The starting design is a 71-residue helical minibinder that rests its third and fourth helices, and the loop between them, against the cell division inhibitor SulA from Pseudoalteromonas.

Target sequence: MLQAQHLSTPHTQQSDERATNKLSVINVQDDIQETMALIEILQKHTCENKWTLLLAPDAVPSKSLLESLSIDHSKLLIIRKRHLINIEYVVTSALKNGNFGAVISWTNMLDEVTLSGLAANQNQFNGYFYHFSASKGITANINIC

Starting binder sequence: MRSVEELVEILAEKLAAGEYDEEFEEAVEELSEEYTPSEIANLMLDALEDEDDSGVIYVFLLLNYIEENFQ

The predicted pose of the binder on its target:
Amino acid sequence: MLQAQHLSTPHTQQSDERATNKLSVINVQDDIQETMALIEILQKHTCENKWTLLLAPDAVPSKSLLESLSIDHSKLLIIRKRHLINIEYVVTSALKNGNFGAVISWTNMLDEVTLSGLAANQNQFNGYFYHFSASKGITANINIC
Amino acid sequence: MRSVEELVEILAEKLAAGEYDEEFEEAVEELSEEYTPSEIANLMLDALEDEDDSGVIYVFLLLNYIEENFQ
């Protein structure tokens, strides 16, 4: 039962690698919380000497704000929604190549099924994936609906 | 005359061909005088007219070149 390294110690091998390290879904209540969460991610990754990919962002902090926060904006790549056709392919390609320490997504084009599929394959990622939930501000909050 | 449009077309053509020659290097250097890598990438994507995601892959290749040669 506890013999095979791939099966016998799932708490140390399986959950640590899949649940906590490579894919995060971020739920925020408003644009301020979204911006603060984005800044935190950018600060976490700015010293890794790797790119951060922003896919279809709603809003990006100004260059001057990023500079004041010591975030290296020269390693941010923004791809606007109009240039994204198969966003799952783009996300997977970026995460597998090792060029990106972080990939951040704002699109409602990644539904729960697609996110679950990405999570199931996250052991193939060489970077971190962060997805902002699209239900911000229009959720009517869980307690109301 | 080396307009921004001509320079980004050179980048896209060279990246698609895998040709990292002197013309490619000069185009990257000229654009980098005025634009960040993200701005160059988006100018190139606009020039490619978004027919599929191959342009985004070329952007990833461009960034890899920049990392290897400009540290």

Every structure and outcome here reflects how a computational model sees the interface, and none is a laboratory measurement.

Helix 4 supplies the hydrophobic center: binder Phe60 lies against target Leu53, Leu77, Ser93, Ala94 and Phe100, flanked by binder Val56, Val59 and Leu63. Helix 3 is more polar, with binder Ser38 and Asn42 hydrogen-bonding to the target backbone, and binder Glu39 and Asp46 pairing with target Lys63 and Arg82. Each mutant carries binder substitutions made on the running best, initially this design, and is compared with it.

## Mutant 1: position 60

Phenylalanine 60, nestled among target Leu53, Leu77 and Phe100, is changed to tyrosine. The mutant is a far poorer predicted binder and cannot be placed reliably on the target. The added hydroxyl probably finds neither room nor a hydrogen-bond partner in this largely nonpolar site.

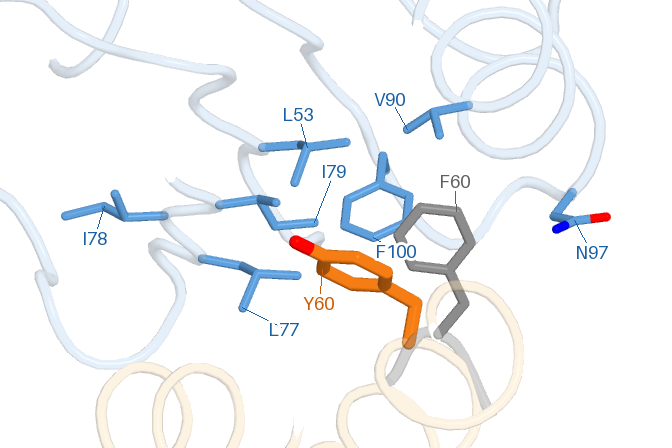
Phenylalanine 60 (gray) to tyrosine (orange), overlaid on the earlier pose, with target residues including Leu53, Leu77 and Phe100 in blue. Here and below, any dashes link polar atoms that lie close in one sampled model; some don't hold up in repeat predictions, and the text doesn't count them.

## Mutant 2: positions 50 and 67

Two substitutions come together: aspartate 50 to glycine and glutamate 67 to arginine. The loop aspartate hydrogen-bonds to target His83, while the helix 4 glutamate hydrogen-bonds to target Trp51 and forms a salt bridge with Lys75.

The calculation disfavors the pair. The glycine makes no lasting contact, and the arginine reaches target Asn49, Trp51 and Asn99 but loses the salt bridge. Either lost interaction, or a looser loop, could be responsible.

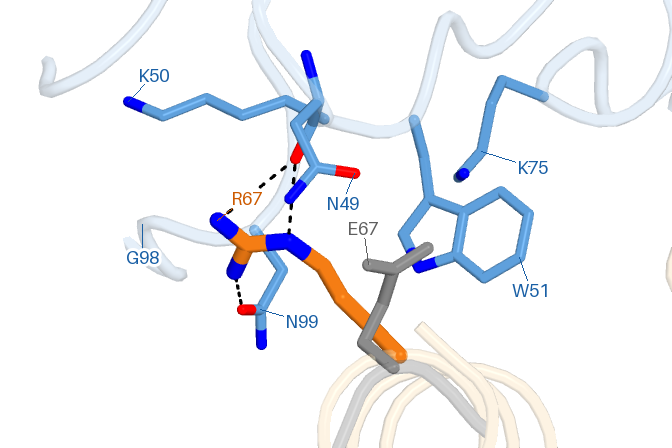
Glutamate 67 to arginine, with target Asn49, Trp51, Lys75 and Asn99.

## Mutant 3: position 42

Asparagine 42 in helix 3, which hydrogen-bonds to the backbone of target Ile78, is changed to proline. This is predicted to be strongly deleterious, and no dependable binding geometry emerges. Proline cannot replace the side-chain bond and probably also distorts the helix.

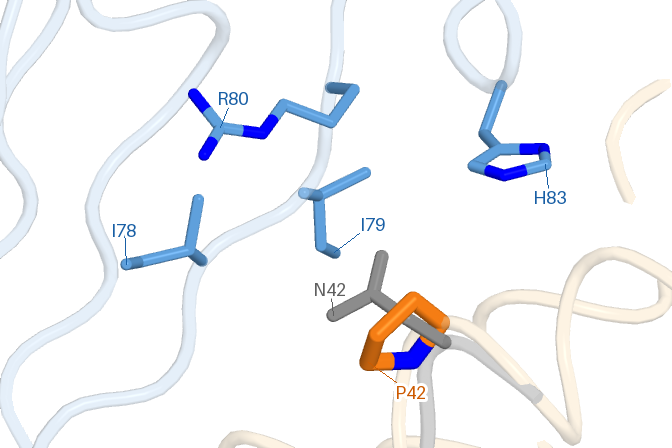
Asparagine 42 to proline, overlaid on the earlier pose beside target Ile78, Ile79 and His83.

## Mutant 4: position 60

Phenylalanine 60, whose ring meets target Leu53, Ala94 and Phe100, is changed to alanine. The calculation heavily disfavors the mutant, leaving its placement uncertain. A methyl group presumably leaves the site unfilled. Together with the tyrosine result, this suggests a need for both bulk and a nonpolar surface.

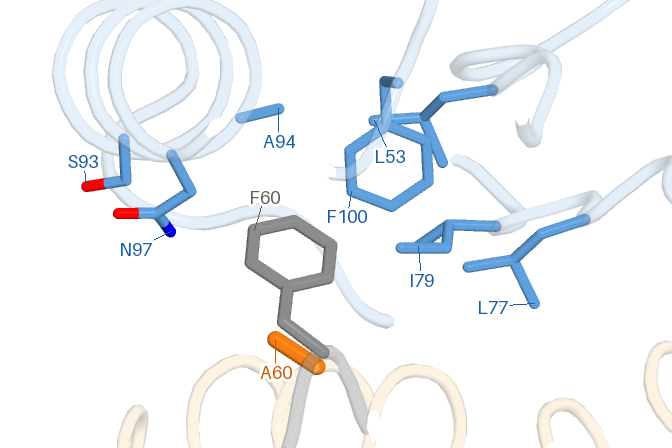
Phenylalanine 60 to alanine, overlaid on the earlier pose among target Leu53, Leu77, Ala94 and Phe100.

## Mutant 5: position 63

Leucine 63 in helix 4 touches target Trp51, Leu77 and Phe100. Changing it to phenylalanine gives a poorer predicted binder. The ring retains target Trp51 and Leu77 but loses Phe100, suggesting that a branched aliphatic group fits this space better than a flat aromatic one.

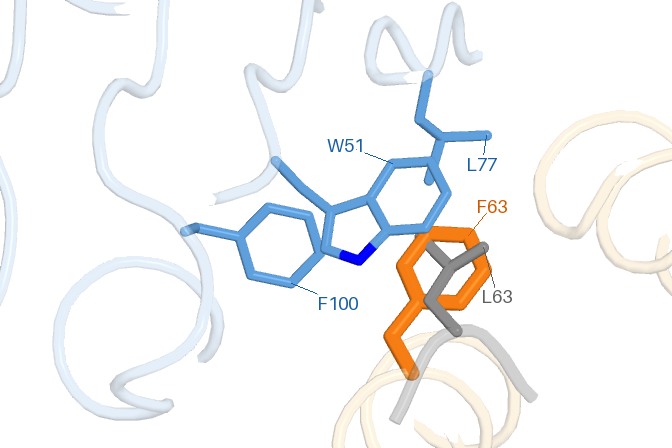
Leucine 63 to phenylalanine, with target Trp51, Leu77 and Phe100.

## Mutant 6: position 57

Isoleucine 57 in helix 4 leans against target Tyr89. Changing it to methionine is predicted to be beneficial, and this mutant becomes the running best. Methionine touches the same tyrosine, while binder Glu67 gains contact with target Asn99. The contacts explain little, although a flexible, unbranched chain may settle more easily against the ring and generally suits a helix.

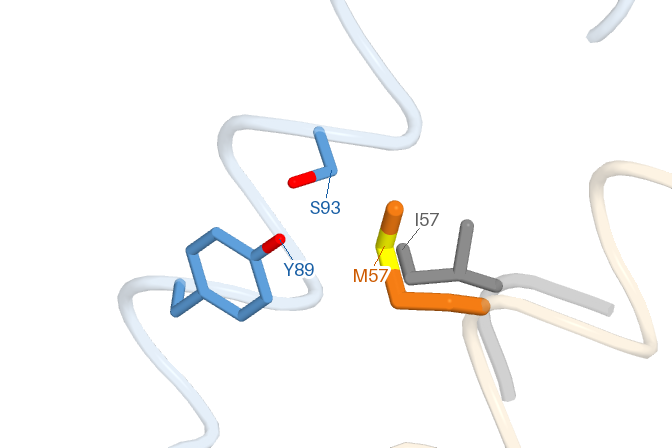
Isoleucine 57 to methionine, with target Tyr89 and Ser93.

## Mutant 7: position 38

Serine 38 in helix 3, lying against target Leu77, is changed to threonine. The result is a poorer predicted binder. Threonine hydrogen-bonds to the backbone of target Ser74, but binder Asn42 and Asp46 lose their bonds to target Ile78 and His83. In this model, the extra methyl group may be accommodated by shifting helix 3.

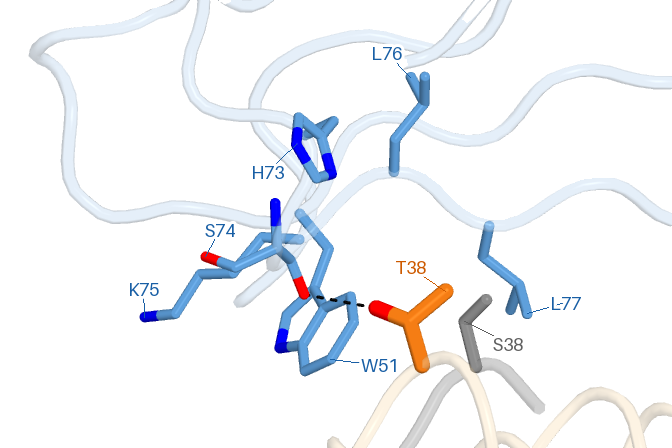
Serine 38 to threonine, with target Trp51, Ser74 and Leu77.

## Mutant 8: positions 45 and 67

This mutant combines leucine 45 to phenylalanine with glutamate 67 to alanine. The leucine, in helix 3, touches target His83, and the glutamate engages target Trp51, Lys75 and Asn99. The combination is strongly disfavored by the calculation and yields no trustworthy arrangement of the complex. Crowding at the histidine and loss of the glutamate's contacts are both plausible causes, and they cannot be separated.

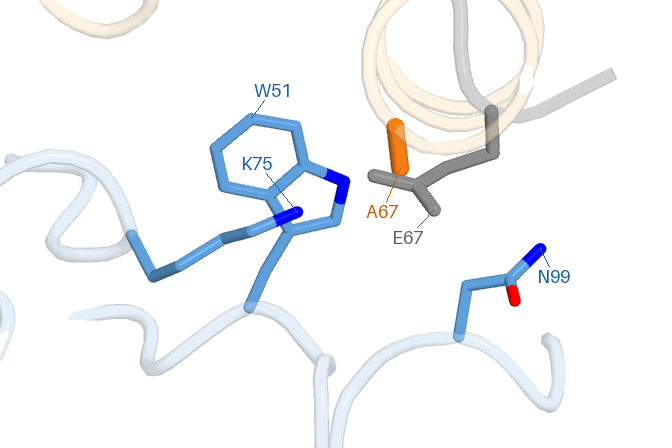
Glutamate 67 to alanine, with target Trp51, Lys75 and Asn99.

## Mutant 9: position 53

Aspartate 53, a loop residue that only grazes target Ile85 in the current model, is changed to glutamate. The substitution is predicted to be deleterious. The longer side chain reaches target Tyr89, perhaps placing its charge awkwardly beside the ring. An added contact need not be a useful one.

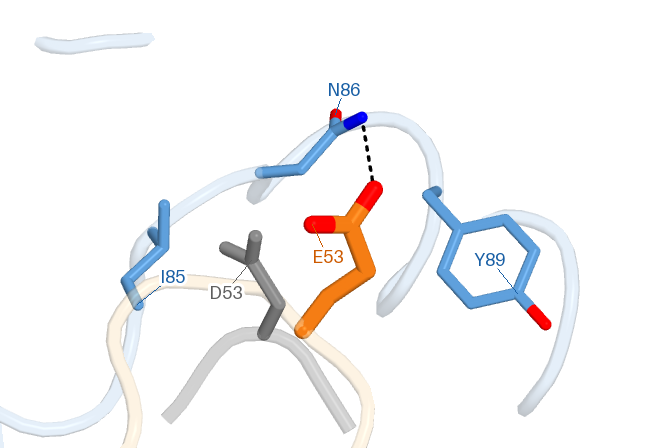
Aspartate 53 to glutamate, with target Ile85, Asn86 and Tyr89.

## Mutant 10: position 57

Methionine 57, resting on target Tyr89, is changed to phenylalanine. The calculation disfavors this mutant, even though the ring touches both target Tyr89 and Val90 and binder Glu39 gains a salt bridge to target Lys63. The contacts do not account for the result, but a rigid ring may adapt less well than methionine.

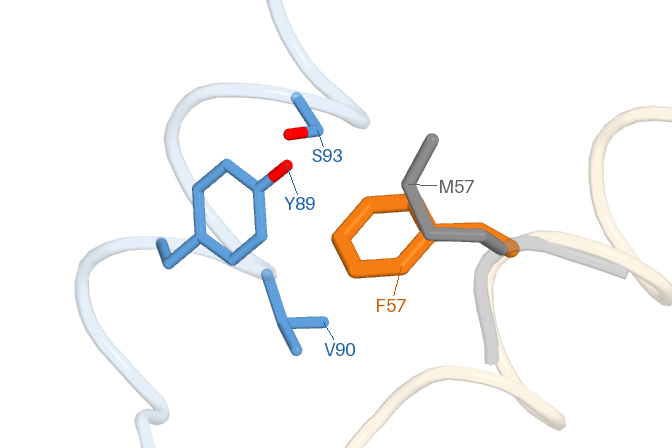
Methionine 57 to phenylalanine, with target Tyr89, Val90 and Ser93.

## Mutant 11: position 67

Glutamate 67 hydrogen-bonds to target Trp51, touches Asn99 and pairs with Lys75. Changing it to leucine gives a better predicted binder, which becomes the running best and retains Met57.

Leucine lies against target Asn49, Trp51, Lys75 and Asn99, and the backbone of binder Leu63 now hydrogen-bonds to that tryptophan. Nonpolar packing apparently outweighs the salt bridge, whose charged groups pay a price for shedding water, while the tryptophan still has a polar partner.

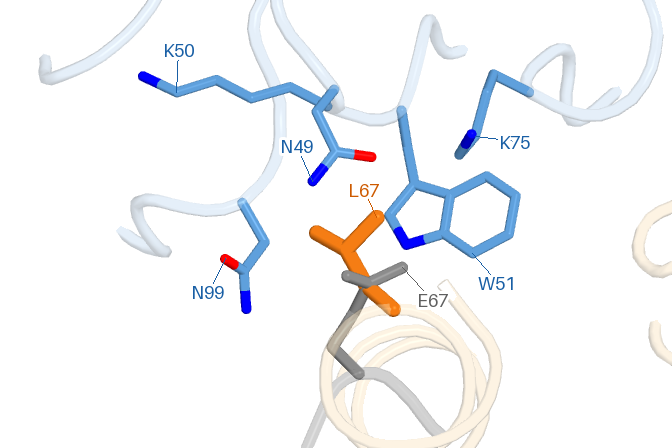
Glutamate 67 to leucine, with target Asn49, Trp51, Lys75 and Asn99.

## Mutant 12: position 67

Leucine 67, in contact with target Asn49, Trp51, Lys75 and Asn99, is changed to serine. The mutant is a poorer predicted binder. Serine hydrogen-bonds to the tryptophan but gives up the packing, supporting the inference that nonpolar coverage matters more here than a side-chain hydrogen bond.

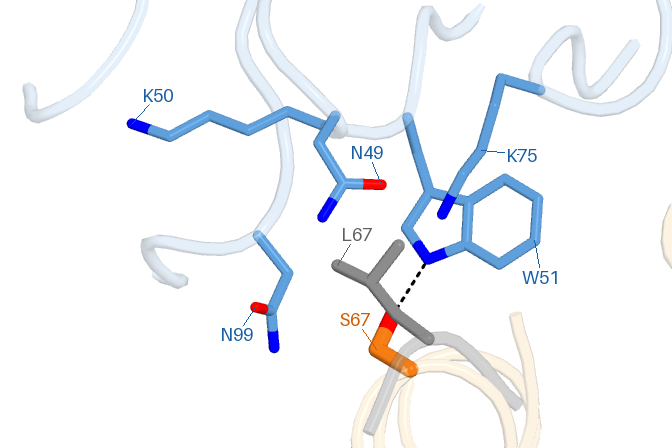
Leucine 67 to serine, with target Asn49, Trp51, Lys75 and Asn99.

## Mutant 13: position 53

Aspartate 53 is changed to proline. In the present running best, the aspartate hydrogen-bonds to the backbone of target Ile85 and Asn86 and touches Val90. The substitution is predicted to be roughly neutral and is not carried forward.

Proline makes no persistent contact, and binder Met57 loses target Tyr89 and Val90, though binder Phe60 gains target Ile79. A stiffer loop may offset the losses, or the aspartate's bonds may contribute little.

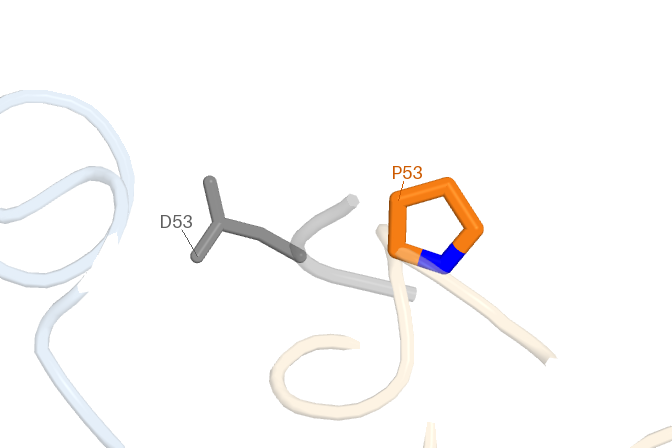
Aspartate 53 to proline, with the earlier binder overlaid on the new pose and no target residue near enough to draw.

## Mutant 14: position 38

Serine 38 is again changed to threonine, now with binder Leu67 present. Here the serine touches target Leu77 and hydrogen-bonds to the backbone of Ile78. The mutant is a much poorer predicted binder. Threonine bonds instead to target Trp51 and the Ser74 backbone, and also touches Lys75 and Leu77. These new partners may draw helix 3 into a less suitable position.

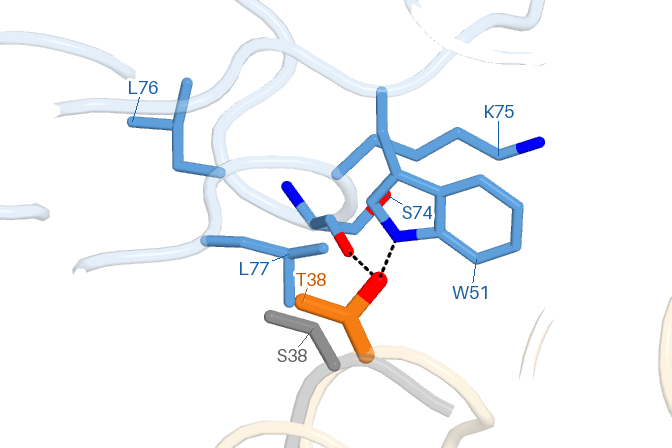
Serine 38 to threonine, with the earlier binder overlaid on the new pose beside target Trp51, Ser74, Lys75 and Leu77.

## Mutant 15: position 41

Alanine 41 in helix 3, which just brushes target Leu77, is changed to methionine. This is predicted to be highly deleterious. Methionine packs against that leucine and binder Asp50 gains a salt bridge to target Arg82, but target Trp51 loses its hydrogen bond to binder Leu63 and its packing with binder Leu67. The added bulk probably acts as a wedge, disturbing the seating of helix 4.

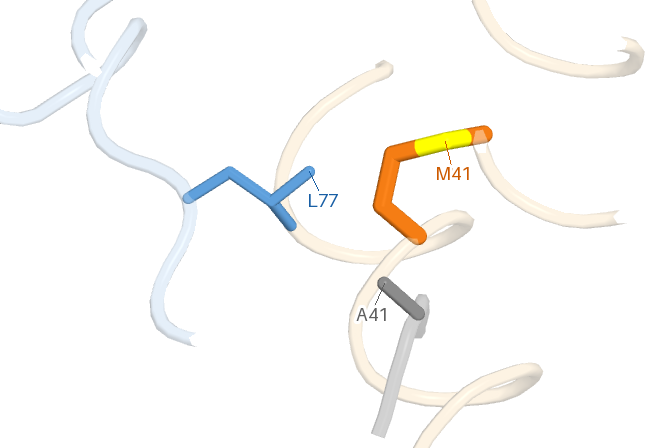
Alanine 41 to methionine, with target Leu77.

## Mutant 16: positions 23 and 38

Glutamate 23 to aspartate is combined with serine 38 to threonine. The glutamate, in helix 2, has no consistent target contact, while the serine meets target Leu77 and the Ile78 backbone. The calculation favors the pair, and both substitutions enter the running best.

Threonine now hydrogen-bonds to the backbone of target Leu76 and lies against Trp51, Leu76 and Leu77, while binder Glu39 gains a salt bridge to target Lys63. Threonine alone is strongly disfavored on the same background, so its effect seems to depend on how helix 3 settles. The contacts do not reveal how binder Asp23 might influence this, and the gain belongs to the pair.

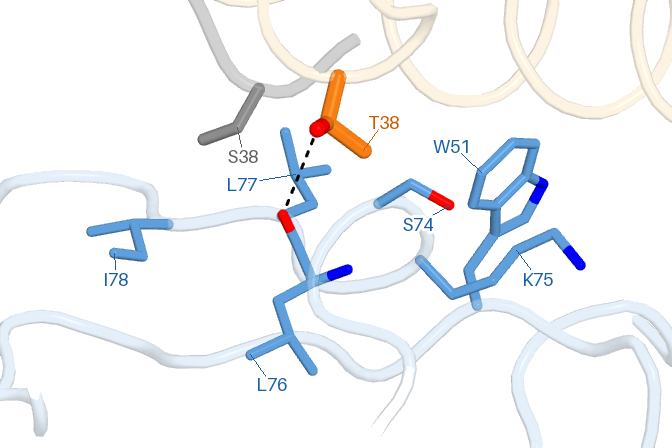
Serine 38 to threonine, with target Trp51, Leu76, Leu77 and Ile78.

## Mutant 17: position 46

Aspartate 46 in helix 3 forms a salt bridge with target Arg82 and a hydrogen bond with His83. Changing it to glutamate is predicted to be about neutral, so aspartate stays. Both interactions survive, suggesting that this site accepts a carboxylate at either length.

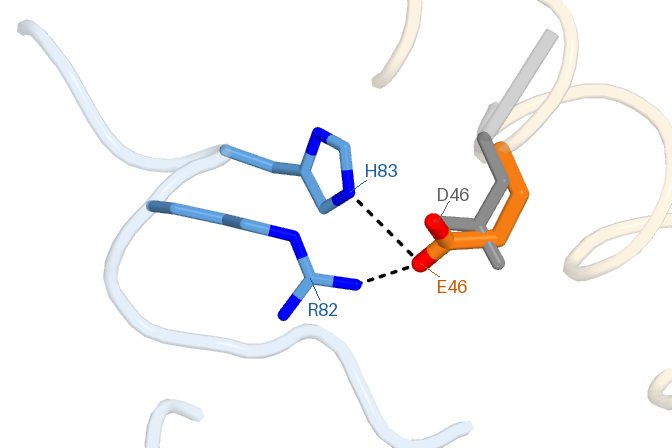
Aspartate 46 to glutamate, with target Arg82 and His83.

## Mutant 18: position 51

Glutamate 51 in the binder's loop, in marginal contact with target Ile85, is changed to glutamine. The calculation disfavors the substitution. Glutamine is just as peripheral, and binder Val59 loses contact with target Leu77. Removing the charge may matter indirectly, but the local contacts offer no clear explanation.

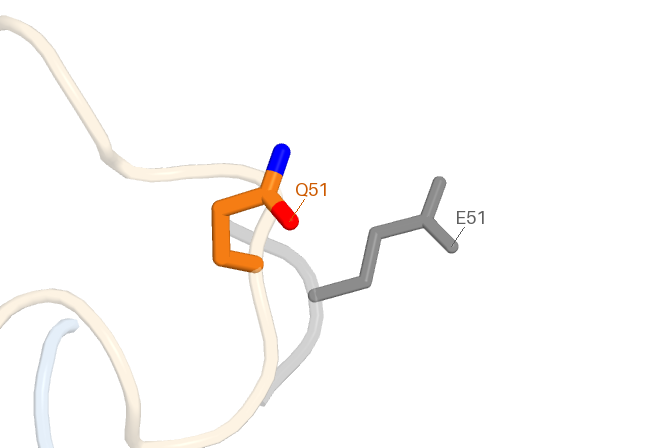
Glutamate 51 to glutamine, with no target residue near enough to draw.

## The resulting design

The overall best is mutant 16, a far better predicted binder than the starting design, with a confidently modelled interface. It carries glutamate 23 to aspartate, serine 38 to threonine, isoleucine 57 to methionine and glutamate 67 to leucine.

Final binder sequence: MRSVEELVEILAEKLAAGEYDEDFEEAVEELSEEYTPTEIANLMLDALEDEDDSGVMYVFLLLNYILENFQ

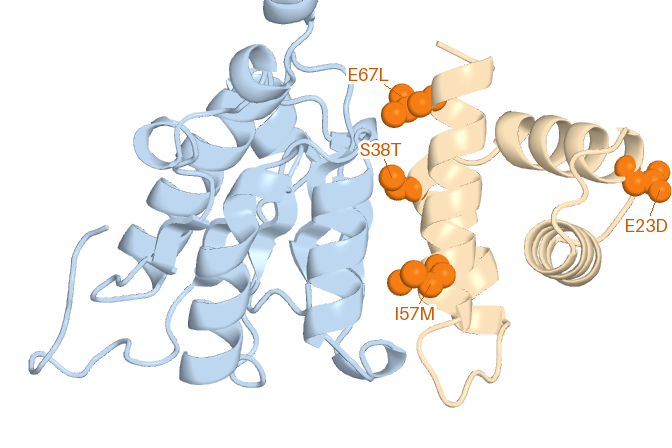
The final complex, with the target pale blue, the binder pale orange and side chains that differ from the start as orange spheres.

Against SulA, the predictions favor a closely fitted nonpolar face on helix 4. Binder Phe60 fills the site around target Leu53, Ala94 and Phe100, leucines at binder positions 63 and 67 cover target Trp51, and a flexible methionine at binder position 57 meets target Tyr89.

On helix 3, they favor polar anchors: binder Asn42 bonding to the target strand, and either acidic residue at binder position 46 facing target Arg82 and His83. Binder position 38 offers a small hydroxyl side chain to the target backbone, with threonine favored only alongside binder Asp23. In the binder's loop, position 53 accepts aspartate or proline, and position 51 does better with glutamate than glutamine.

The binder changes that the predictions argue against most strongly are shrinking Phe60 or adding a hydroxyl to it, proline at position 42, and bulk at position 41. They also disfavor phenylalanine at 57 or 63, glutamate at 53 and serine at 67, even where these create new contacts.